# Nanobody mutations against a PepSY-like domain protein

The target is a beta-lactamase-inhibitor-like PepSY-like domain-containing protein from Pseudomonadota.

Target sequence: MKTFLTTVAALTIAIPALAKEEEIMMNEAPDAAVATAQANSQGREFDGVLRQIEQGVLMYEFIGTKVDGLGFAVEVFADGTLWETAEEITMEQVPEIVVAAFNADLPGFLPEIIEKNTREDGTLVVYEFEGQFNGEMTEAEVHEDGSNFSIESDDEG

Starting nanobody, the first parent sequence (both chains are numbered sequentially from 1, not by an antibody scheme): EVQLVESGGGLVRAGGSLRLSCAASLRTSRFRYYSYGWFRQDPGKEREFVAAIGAALRKTSYPDSVKGRFTISKDNARNAVYLQMNNLKPEDTAVYYCAVARFGNYDPDDVFYWGQGTQVTVSS

Backbone model:
């Protein structure tokens, strides 16, 4: 009769802190997040997936390219709750009231990236603008009705 | 302010290798739409696309003239982009520029930000 004392050597694996943003494979994302992203893709394929930690919240961003070469994204919580869909658009696609609000607060700013974000199951639409203004990477945000203008620049971190 | 600073250029014999580095200071929440790239320029000619890698995703693109010889990579921890150039030919002699642009758009007129350039000279 053999009696085994099994000593399990503790392999100390340093668990790295999650990066604030990390590219992962689709099969590394939670099944619920993948399902929601696919349901909100409008039949388009994704180019890749980023795992993000924003303000302590774990999110998954599914990124794709439209037929016109502009980008789109679907942002989903780990439990499959949709946070946001994002469509890169041109200035011609921005409502005049939003253009007016943007130009009033950032005269002469020529954004390189314009994004239409849809949140809260379509009840909130936000236009985001990004580019260099006065030598600083500048982001601006305006709701679709021209309200709630806000701005962030490199100097603010 | 966006700044791109190239290094690693120099003189090398045909068949040799060089590795270019680009220190990048781009900060954006919209990384999904940007790419880092390399262009090169002969005197009196337009800048020619050499390589691109997505800022958020690791998708890469190369023209046929360098495919298989050049490799772009990025190191997010160092905020740096590299161009490994192998089997160099005299035709690769040029000023090499780091660039930030929209991925998939290789028109030099549509590049958002340029570096100052670094000279690569390949002797026969």

All structures and binding effects described here are computational predictions; nothing has been measured in a laboratory.

## Y33->W and F112->L

Y33, in CDR1 of the binder, packs against target residues G71, E88, I113 and E115 and hydrogen-bonds to E115. F112, in CDR3, packs against target E112. The mutations enlarge the first aromatic side chain and replace the second with an aliphatic one.

When Y33->W and F112->L are applied together, contact with the target should weaken greatly. The parent sequence stays as it is. The model gives no reliable placement for this design, so new contacts can't be read and the cause remains open between the two positions.

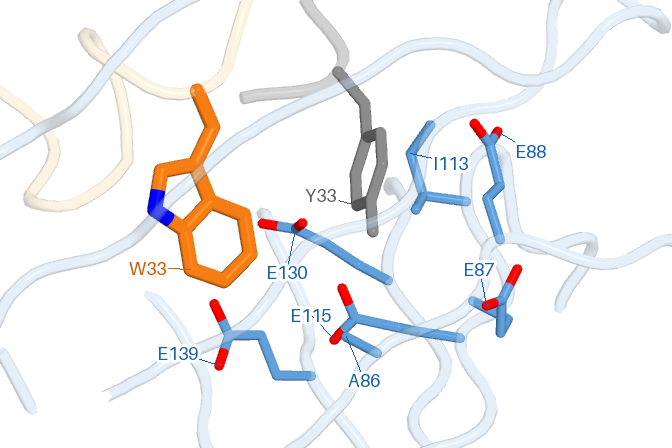
Y33->W laid onto the earlier design's pose, near target residues A86, E87, E88, I113, E115, E130 and E139 (old side chain gray, new one orange, target residues blue). Here and below, any dashes link polar atoms that lie close in one sampled model; a bond that most other predictions lack is treated as absent in the text.

## Y33->W and R58->S

The same tryptophan is now paired with a mutation in CDR2. R58 reaches target E23 in two ways: a hydrogen bond from its backbone and a salt bridge from its side chain. Serine is short and uncharged.

When Y33->W and R58->S are introduced, the predicted complex is much weaker, and the parent sequence is kept. Again the binding pose is too uncertain to list new contacts. Serine can't form the salt bridge to E23, which may contribute, but Y33 changes as well.

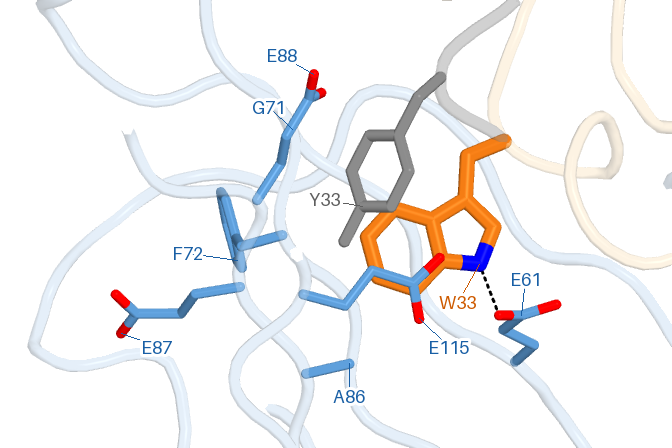
Y33->W, with target residues E61, G71, F72, A86, E87, E88 and E115.

## R30->K and K59->S

R30, in CDR1, forms salt bridges with target E115 and E128 and packs against E130. K59, in CDR2, packs against target D47 and forms a salt bridge with it. One mutation swaps a positive side chain for another; the other removes a positive charge.

In terms of binding the target, R30->K and K59->S presumably make the binder superior to the parent sequence. Both are carried forward. K30 keeps the salt bridges to E115 and E128, adds one to E139, and packs against E128 and E130. S59 has no lasting contact, while the binder's Y34 gains a hydrogen bond to E130. The likely reason is that lysine's positive charge still suits this cluster of glutamates; whether losing K59 helps or is merely tolerated can't be separated.

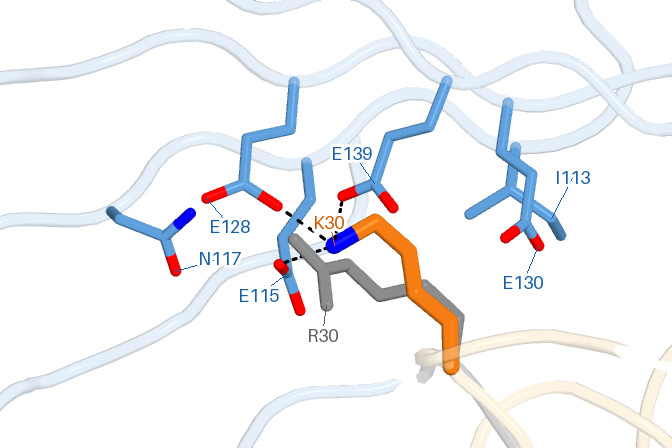
R30->K, with target residues I113, E115, N117, E128, E130 and E139.

## A56->R and F112->Y

A56, in CDR2, makes only slight contact with target E23 and L50. F112 packs against E112. The mutations put a long, charged side chain at the first position and add a hydroxyl group to the ring at the second.

When A56->R and F112->Y are applied, contact with the target should weaken greatly, so neither is kept. No dependable pose emerges. Arginine's positive charge might be expected to suit E23, so charge gives no ready explanation; its much greater size is one possible problem.

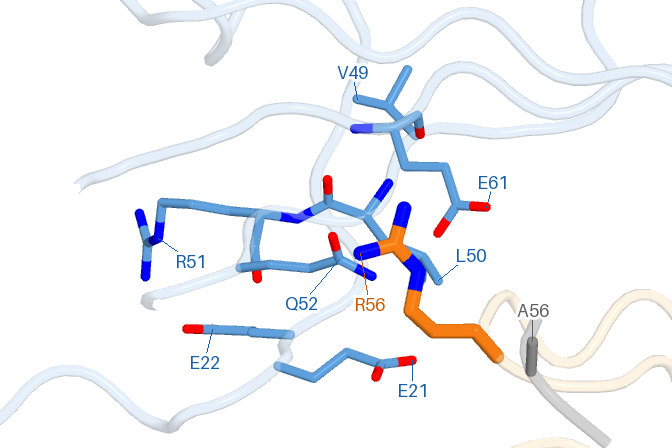
A56->R laid onto the earlier design's pose, with target residues E21, E22, V49, L50, R51, Q52 and E61.

## S29->M and A56->L

S29, in CDR1, hydrogen-bonds to target E139, and A56 lightly touches E23 and L50. Both mutations install larger, hydrophobic side chains.

When S29->M and A56->L are introduced, the predicted complex is much weaker, and the parent sequence is unchanged. L56 does pack against E23, D47, G48 and L50, and the binder's R102 gains a hydrogen bond to the backbone of G69. But M29 only grazes E130, and three other contacts vanish: T28 to E130, K30 to E139 and R32 to E75. The added hydrophobic contact probably doesn't repay the lost polar and charged ones.

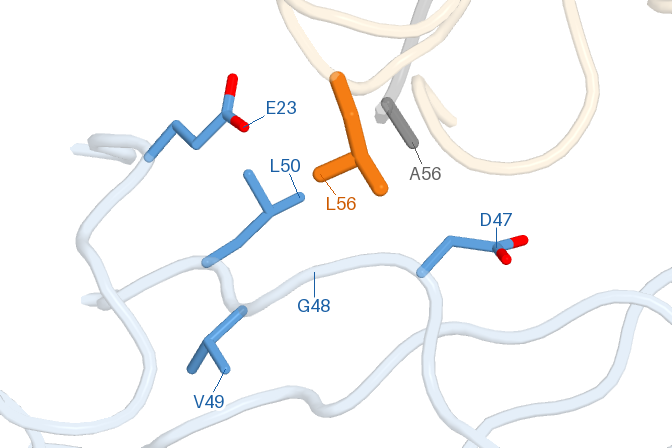
A56->L, with the old binder laid onto the new pose, beside target residues E23, D47, G48, V49 and L50.

## Y34->D and A56->S

Y34, in CDR1, packs against target I113 and hydrogen-bonds to E130. A56 remains a minor contact near E23 and L50. Here an aromatic residue becomes a short acid, and alanine becomes a small polar residue.

In terms of binding the target, Y34->D and A56->S presumably make the binder far inferior to the parent sequence, which stays in place. The pose can't be trusted in detail. A likely factor is charge: aspartate brings a negative side chain close to the target's E130, and it also lacks tyrosine's ring.

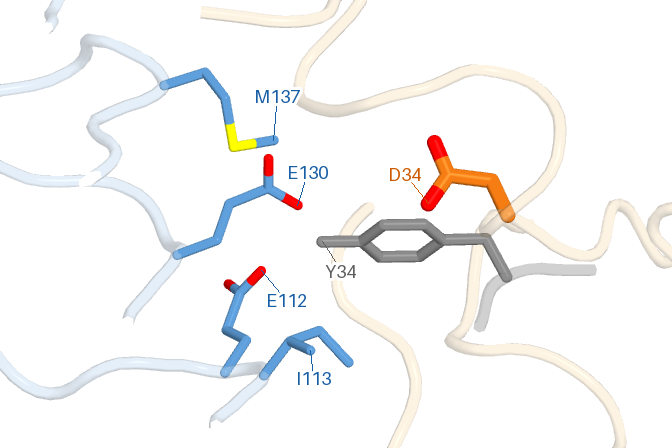
Y34->D laid onto the earlier design's pose, with target residues E112, I113, E130 and M137.

## L26->F and F103->Y

L26, in CDR1, only brushes target M137. F103, in CDR3, lightly touches D47, T65 and G69. The first mutation introduces an aromatic ring, and the second adds a hydroxyl group to an existing one.

When L26->F and F103->Y are applied, contact with the target should strengthen, and both join the parent sequence. F26 now packs against M137, while Y103 has the same light contacts as before. Elsewhere, V2 packs against Q132 and K30 against E115, though Y113 loses its hydrogen bond to E112. The larger hydrophobic surface of F26 against M137 plausibly helps, but F103->Y isn't tested separately.

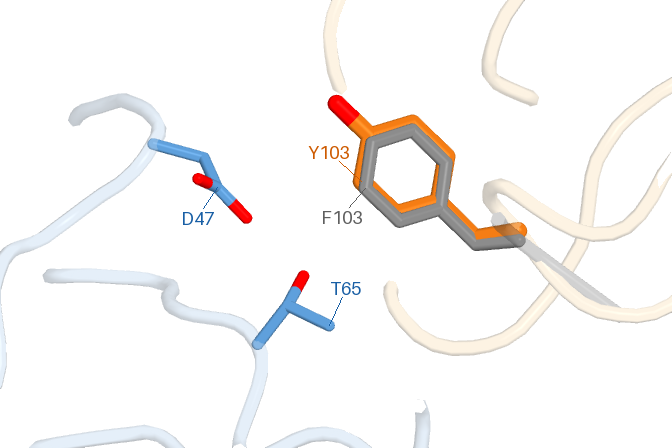
F103->Y, with target residues D47 and T65.

## T28->I and R102->T

T28, in CDR1, hydrogen-bonds to target E130. R102, in CDR3, packs against L70, forms a salt bridge with E88 and hydrogen-bonds to the backbone of E112. The mutations remove a hydroxyl group from one position and a positive charge from the other.

When T28->I and R102->T are introduced, the predicted complex is much weaker, and both are dropped. I28 has no steady contact, and T102 only grazes E88 and I113. K30 shifts from E115 to a salt bridge with E152, and S29 loses its bond to E139. New contacts from V2 to Q132 and from F31 to E130 don't appear to compensate. Losing R102's charge opposite E88 is a likely contributor.

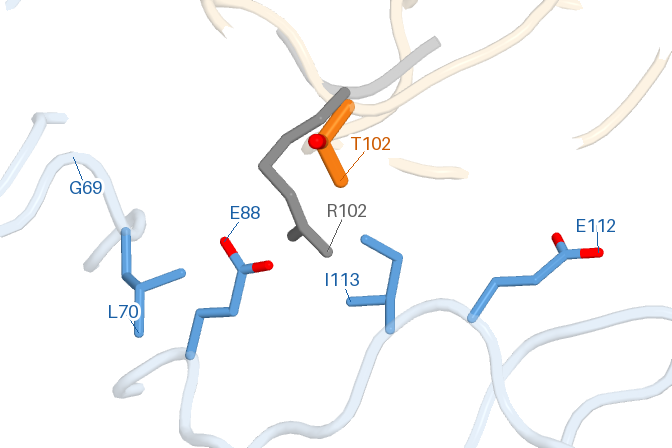
R102->T, with target residues G69, L70, E88, E112 and I113.

## R58->S and N105->L

In the current parent sequence, R58 contacts target E23 through a backbone hydrogen bond. N105, in CDR3, has no steady contact. One mutation removes a positive charge; the other replaces a polar side chain with a hydrophobic one.

In terms of binding the target, R58->S and N105->L presumably make the binder far inferior to the parent sequence, which is retained. The placement is unreliable. Serine still has a backbone, but it lacks arginine's positive charge near E23, a possible reason for the loss.

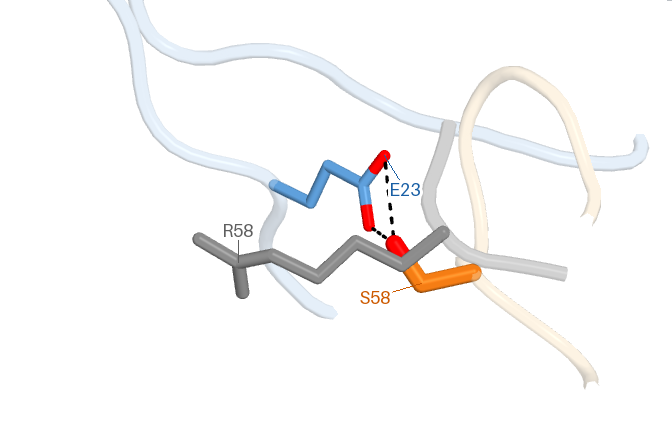
R58->S, with target residue E23.

## Y34->D and Y113->L

Y34 still packs against target I113 and bonds to E130. Y113, in CDR3, packs against Q132 and M137. An acid replaces the first tyrosine and an aliphatic residue the second.

When Y34->D and Y113->L are applied, contact with the target should weaken greatly, leaving the parent sequence unchanged. No new contacts can be assigned with confidence. As with the earlier Y34->D design, a negative charge facing glutamates is a reasonable suspect, but the loss of Y113 could matter too.

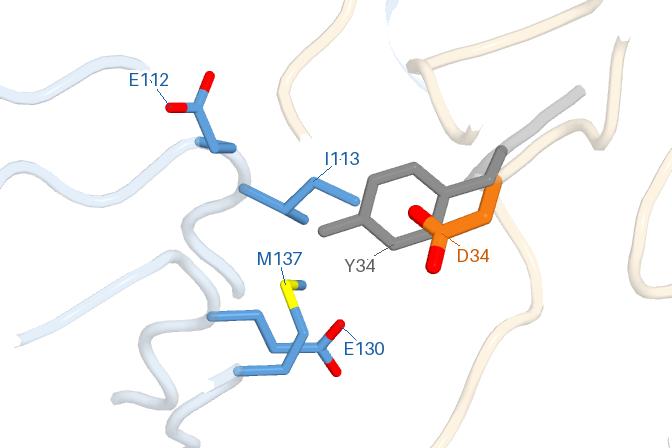
Y34->D, with target residues E112, I113, E130 and M137.

## Y33->W and G104->N

Y33 packs against target G71, E88, I113 and E115, with a hydrogen bond to E115. G104, in CDR3, has no steady contact. The mutations bring in a larger aromatic residue and a polar side chain.

When Y33->W and G104->N are introduced, the predicted complex is about the same, and the parent sequence is kept. W33 retains the hydrogen bond to E115 and packs against G71, F72, A73, I113 and E115, giving up E88. N104 hydrogen-bonds to T65. Against these gains, K30 no longer packs against E115, nor R32 against A73. Gains and losses may roughly cancel.

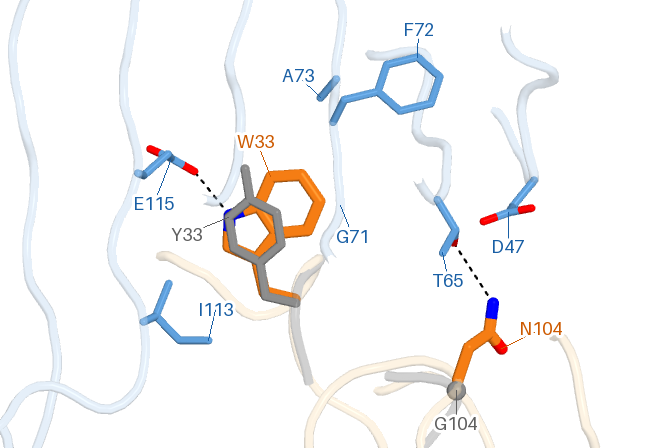
Y33->W and G104->N, with target residues D47, T65, G71, F72, A73, I113 and E115.

## Y33->W and N105->L

The tryptophan returns, replacing the same Y33 contacts, this time beside a mutation at N105, which has no steady contact with the target.

In terms of binding the target, Y33->W and N105->L presumably make the binder inferior to the parent sequence, so neither is adopted. W33 makes the same contacts as in the previous design, and L105 packs against G69. Y103 gains a hydrogen bond to D47, and Y113 one to E112. However, V2 loses Q132, R32 loses its packing on A73, and R32 now lies near the target's K2. That repulsion between like charges may add to the cost.

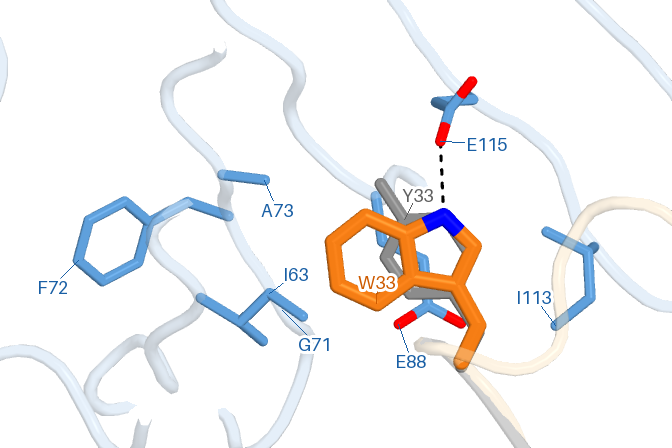
Y33->W, with target residues I63, G71, F72, A73, E88, I113 and E115.

## F26->Y and S29->I

F26 packs against target M137, and S29 hydrogen-bonds to E139. The mutations add a hydroxyl group to the ring and exchange a small polar side chain for a hydrophobic one.

When F26->Y and S29->I are applied, contact with the target should weaken greatly; the parent sequence stands. Y26 only grazes M137 and D154, while I29 packs against M137. K30 gains a backbone hydrogen bond to E130 and Y113 one to E112, but T28 loses E130 and F112 loses I113. Isoleucine can't replace serine's hydrogen bond to E139, which probably contributes.

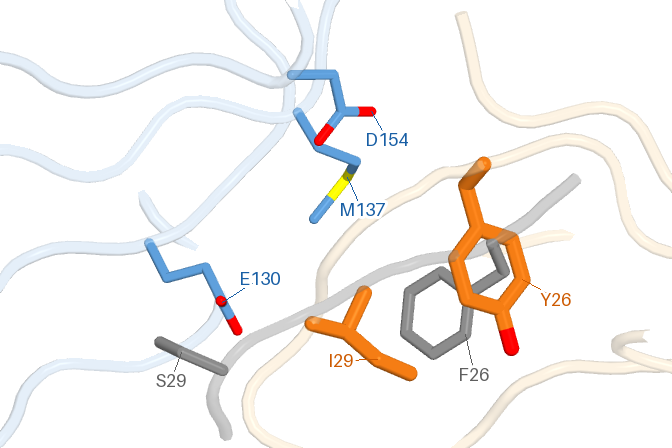
S29->I and F26->Y, with the old binder laid onto the new pose, beside target residues E130, M137 and D154.

## S29->T and Y33->R

S29 bonds to target E139, and Y33 has its packing contacts and its bond to E115. Threonine keeps a hydroxyl group, while arginine exchanges an aromatic ring for a positive charge.

When S29->T and Y33->R are introduced, the predicted complex is much weaker, and the parent sequence remains. The pose is unresolved. Positive charge should suit the nearby glutamates, so the loss of the aromatic ring at position 33 is the more plausible problem.

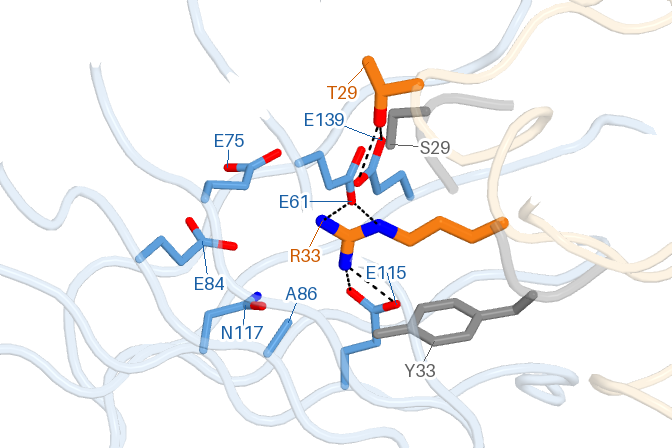
Y33->R and S29->T, with target residues E61, E75, E84, A86, E115, N117 and E139.

## R32->W and L57->Y

R32, in CDR1, forms salt bridges with target E61, E75 and E115 and packs against E61, I63 and A73. L57, in CDR2, packs against E23, D47, G48, L50 and I63. Both positions receive larger aromatic side chains.

In terms of binding the target, R32->W and L57->Y presumably make the binder far inferior to the parent sequence, which is kept. The whole pose shifts. W32 packs against I63 and G71, and Y57 barely meets E23. K30, Y33 and R102 also lose packing on E128, G71 and L70. Tryptophan can't replace arginine's salt bridges to three glutamates, a probable part of the loss.

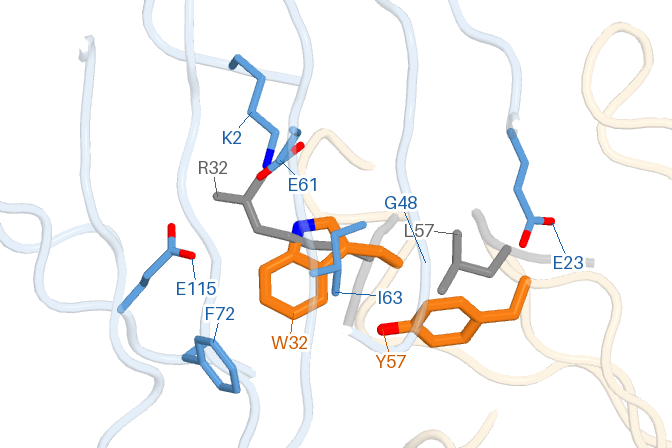
R32->W and L57->Y, with target residues K2, E23, G48, E61, I63, F72 and E115.

## Y33->V and Y103->F

Y33 keeps its contacts with target G71, E88, I113 and E115, while Y103 lightly touches D47, T65 and G69. The mutations shrink the first side chain and remove the second's hydroxyl group.

When Y33->V and Y103->F are applied, contact with the target should weaken greatly, and neither is carried forward. V33 packs only against I113, and F103 only grazes D47. V2 loses Q132, R32 loses its salt bridge to E75, and R102 loses L70. Valine has neither tyrosine's ring nor its hydroxyl group, which likely explains part of the drop.

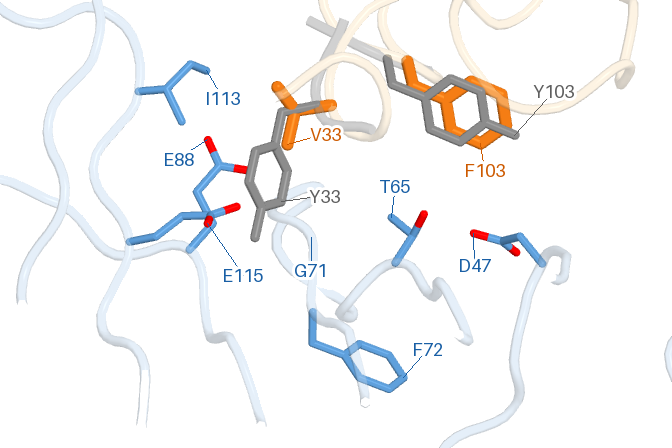
Y33->V and Y103->F, with target residues D47, T65, G71, F72, E88, I113 and E115.

## The overall best design

The best design carries R30->K, K59->S, L26->F and F103->Y. It is predicted to bind far better than the starting nanobody, although the model is only moderately sure of the interface.

Best sequence: EVQLVESGGGLVRAGGSLRLSCAASFRTSKFRYYSYGWFRQDPGKEREFVAAIGAALRSTSYPDSVKGRFTISKDNARNAVYLQMNNLKPEDTAVYYCAVARYGNYDPDDVFYWGQGTQVTVSS

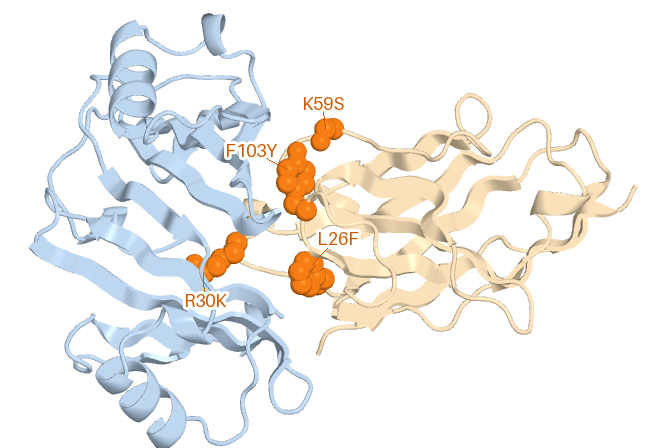
The whole complex, with the target in pale blue, the binder in pale orange and the side chains that differ from the start as orange spheres.

## What this target wants from a binder

The predictions favor positive side chains against the target's many glutamates. K30, R32 and R102 form salt bridges with them, and R58 sits by E23. Replacing R32, R58 or R102 with an uncharged residue accompanies a large predicted loss every time, though always alongside another mutation. Not every positive charge is needed: K59->S belongs to an improved pair.

Between these charges, the predictions favor aromatic residues at 33 and 34. Tryptophan at 33 holds level in one pairing but falls behind in the others, while arginine and valine appear only in much weaker designs. Aspartate at 34 fares badly twice, so acids facing this surface are best avoided.

At the edges, phenylalanine at 26 suits M137, L57 fills a mostly hydrophobic role in CDR2, and F112 and Y113 add packing from CDR3. Small polar residues at 28 and 29 supply hydrogen bonds to E130 and E139, and hydrophobic replacements there coincide with large losses. Alanine at 56 is also best left alone: arginine, leucine and serine all appear in much weaker designs. Because mutations come in pairs, these single-position lessons remain provisional.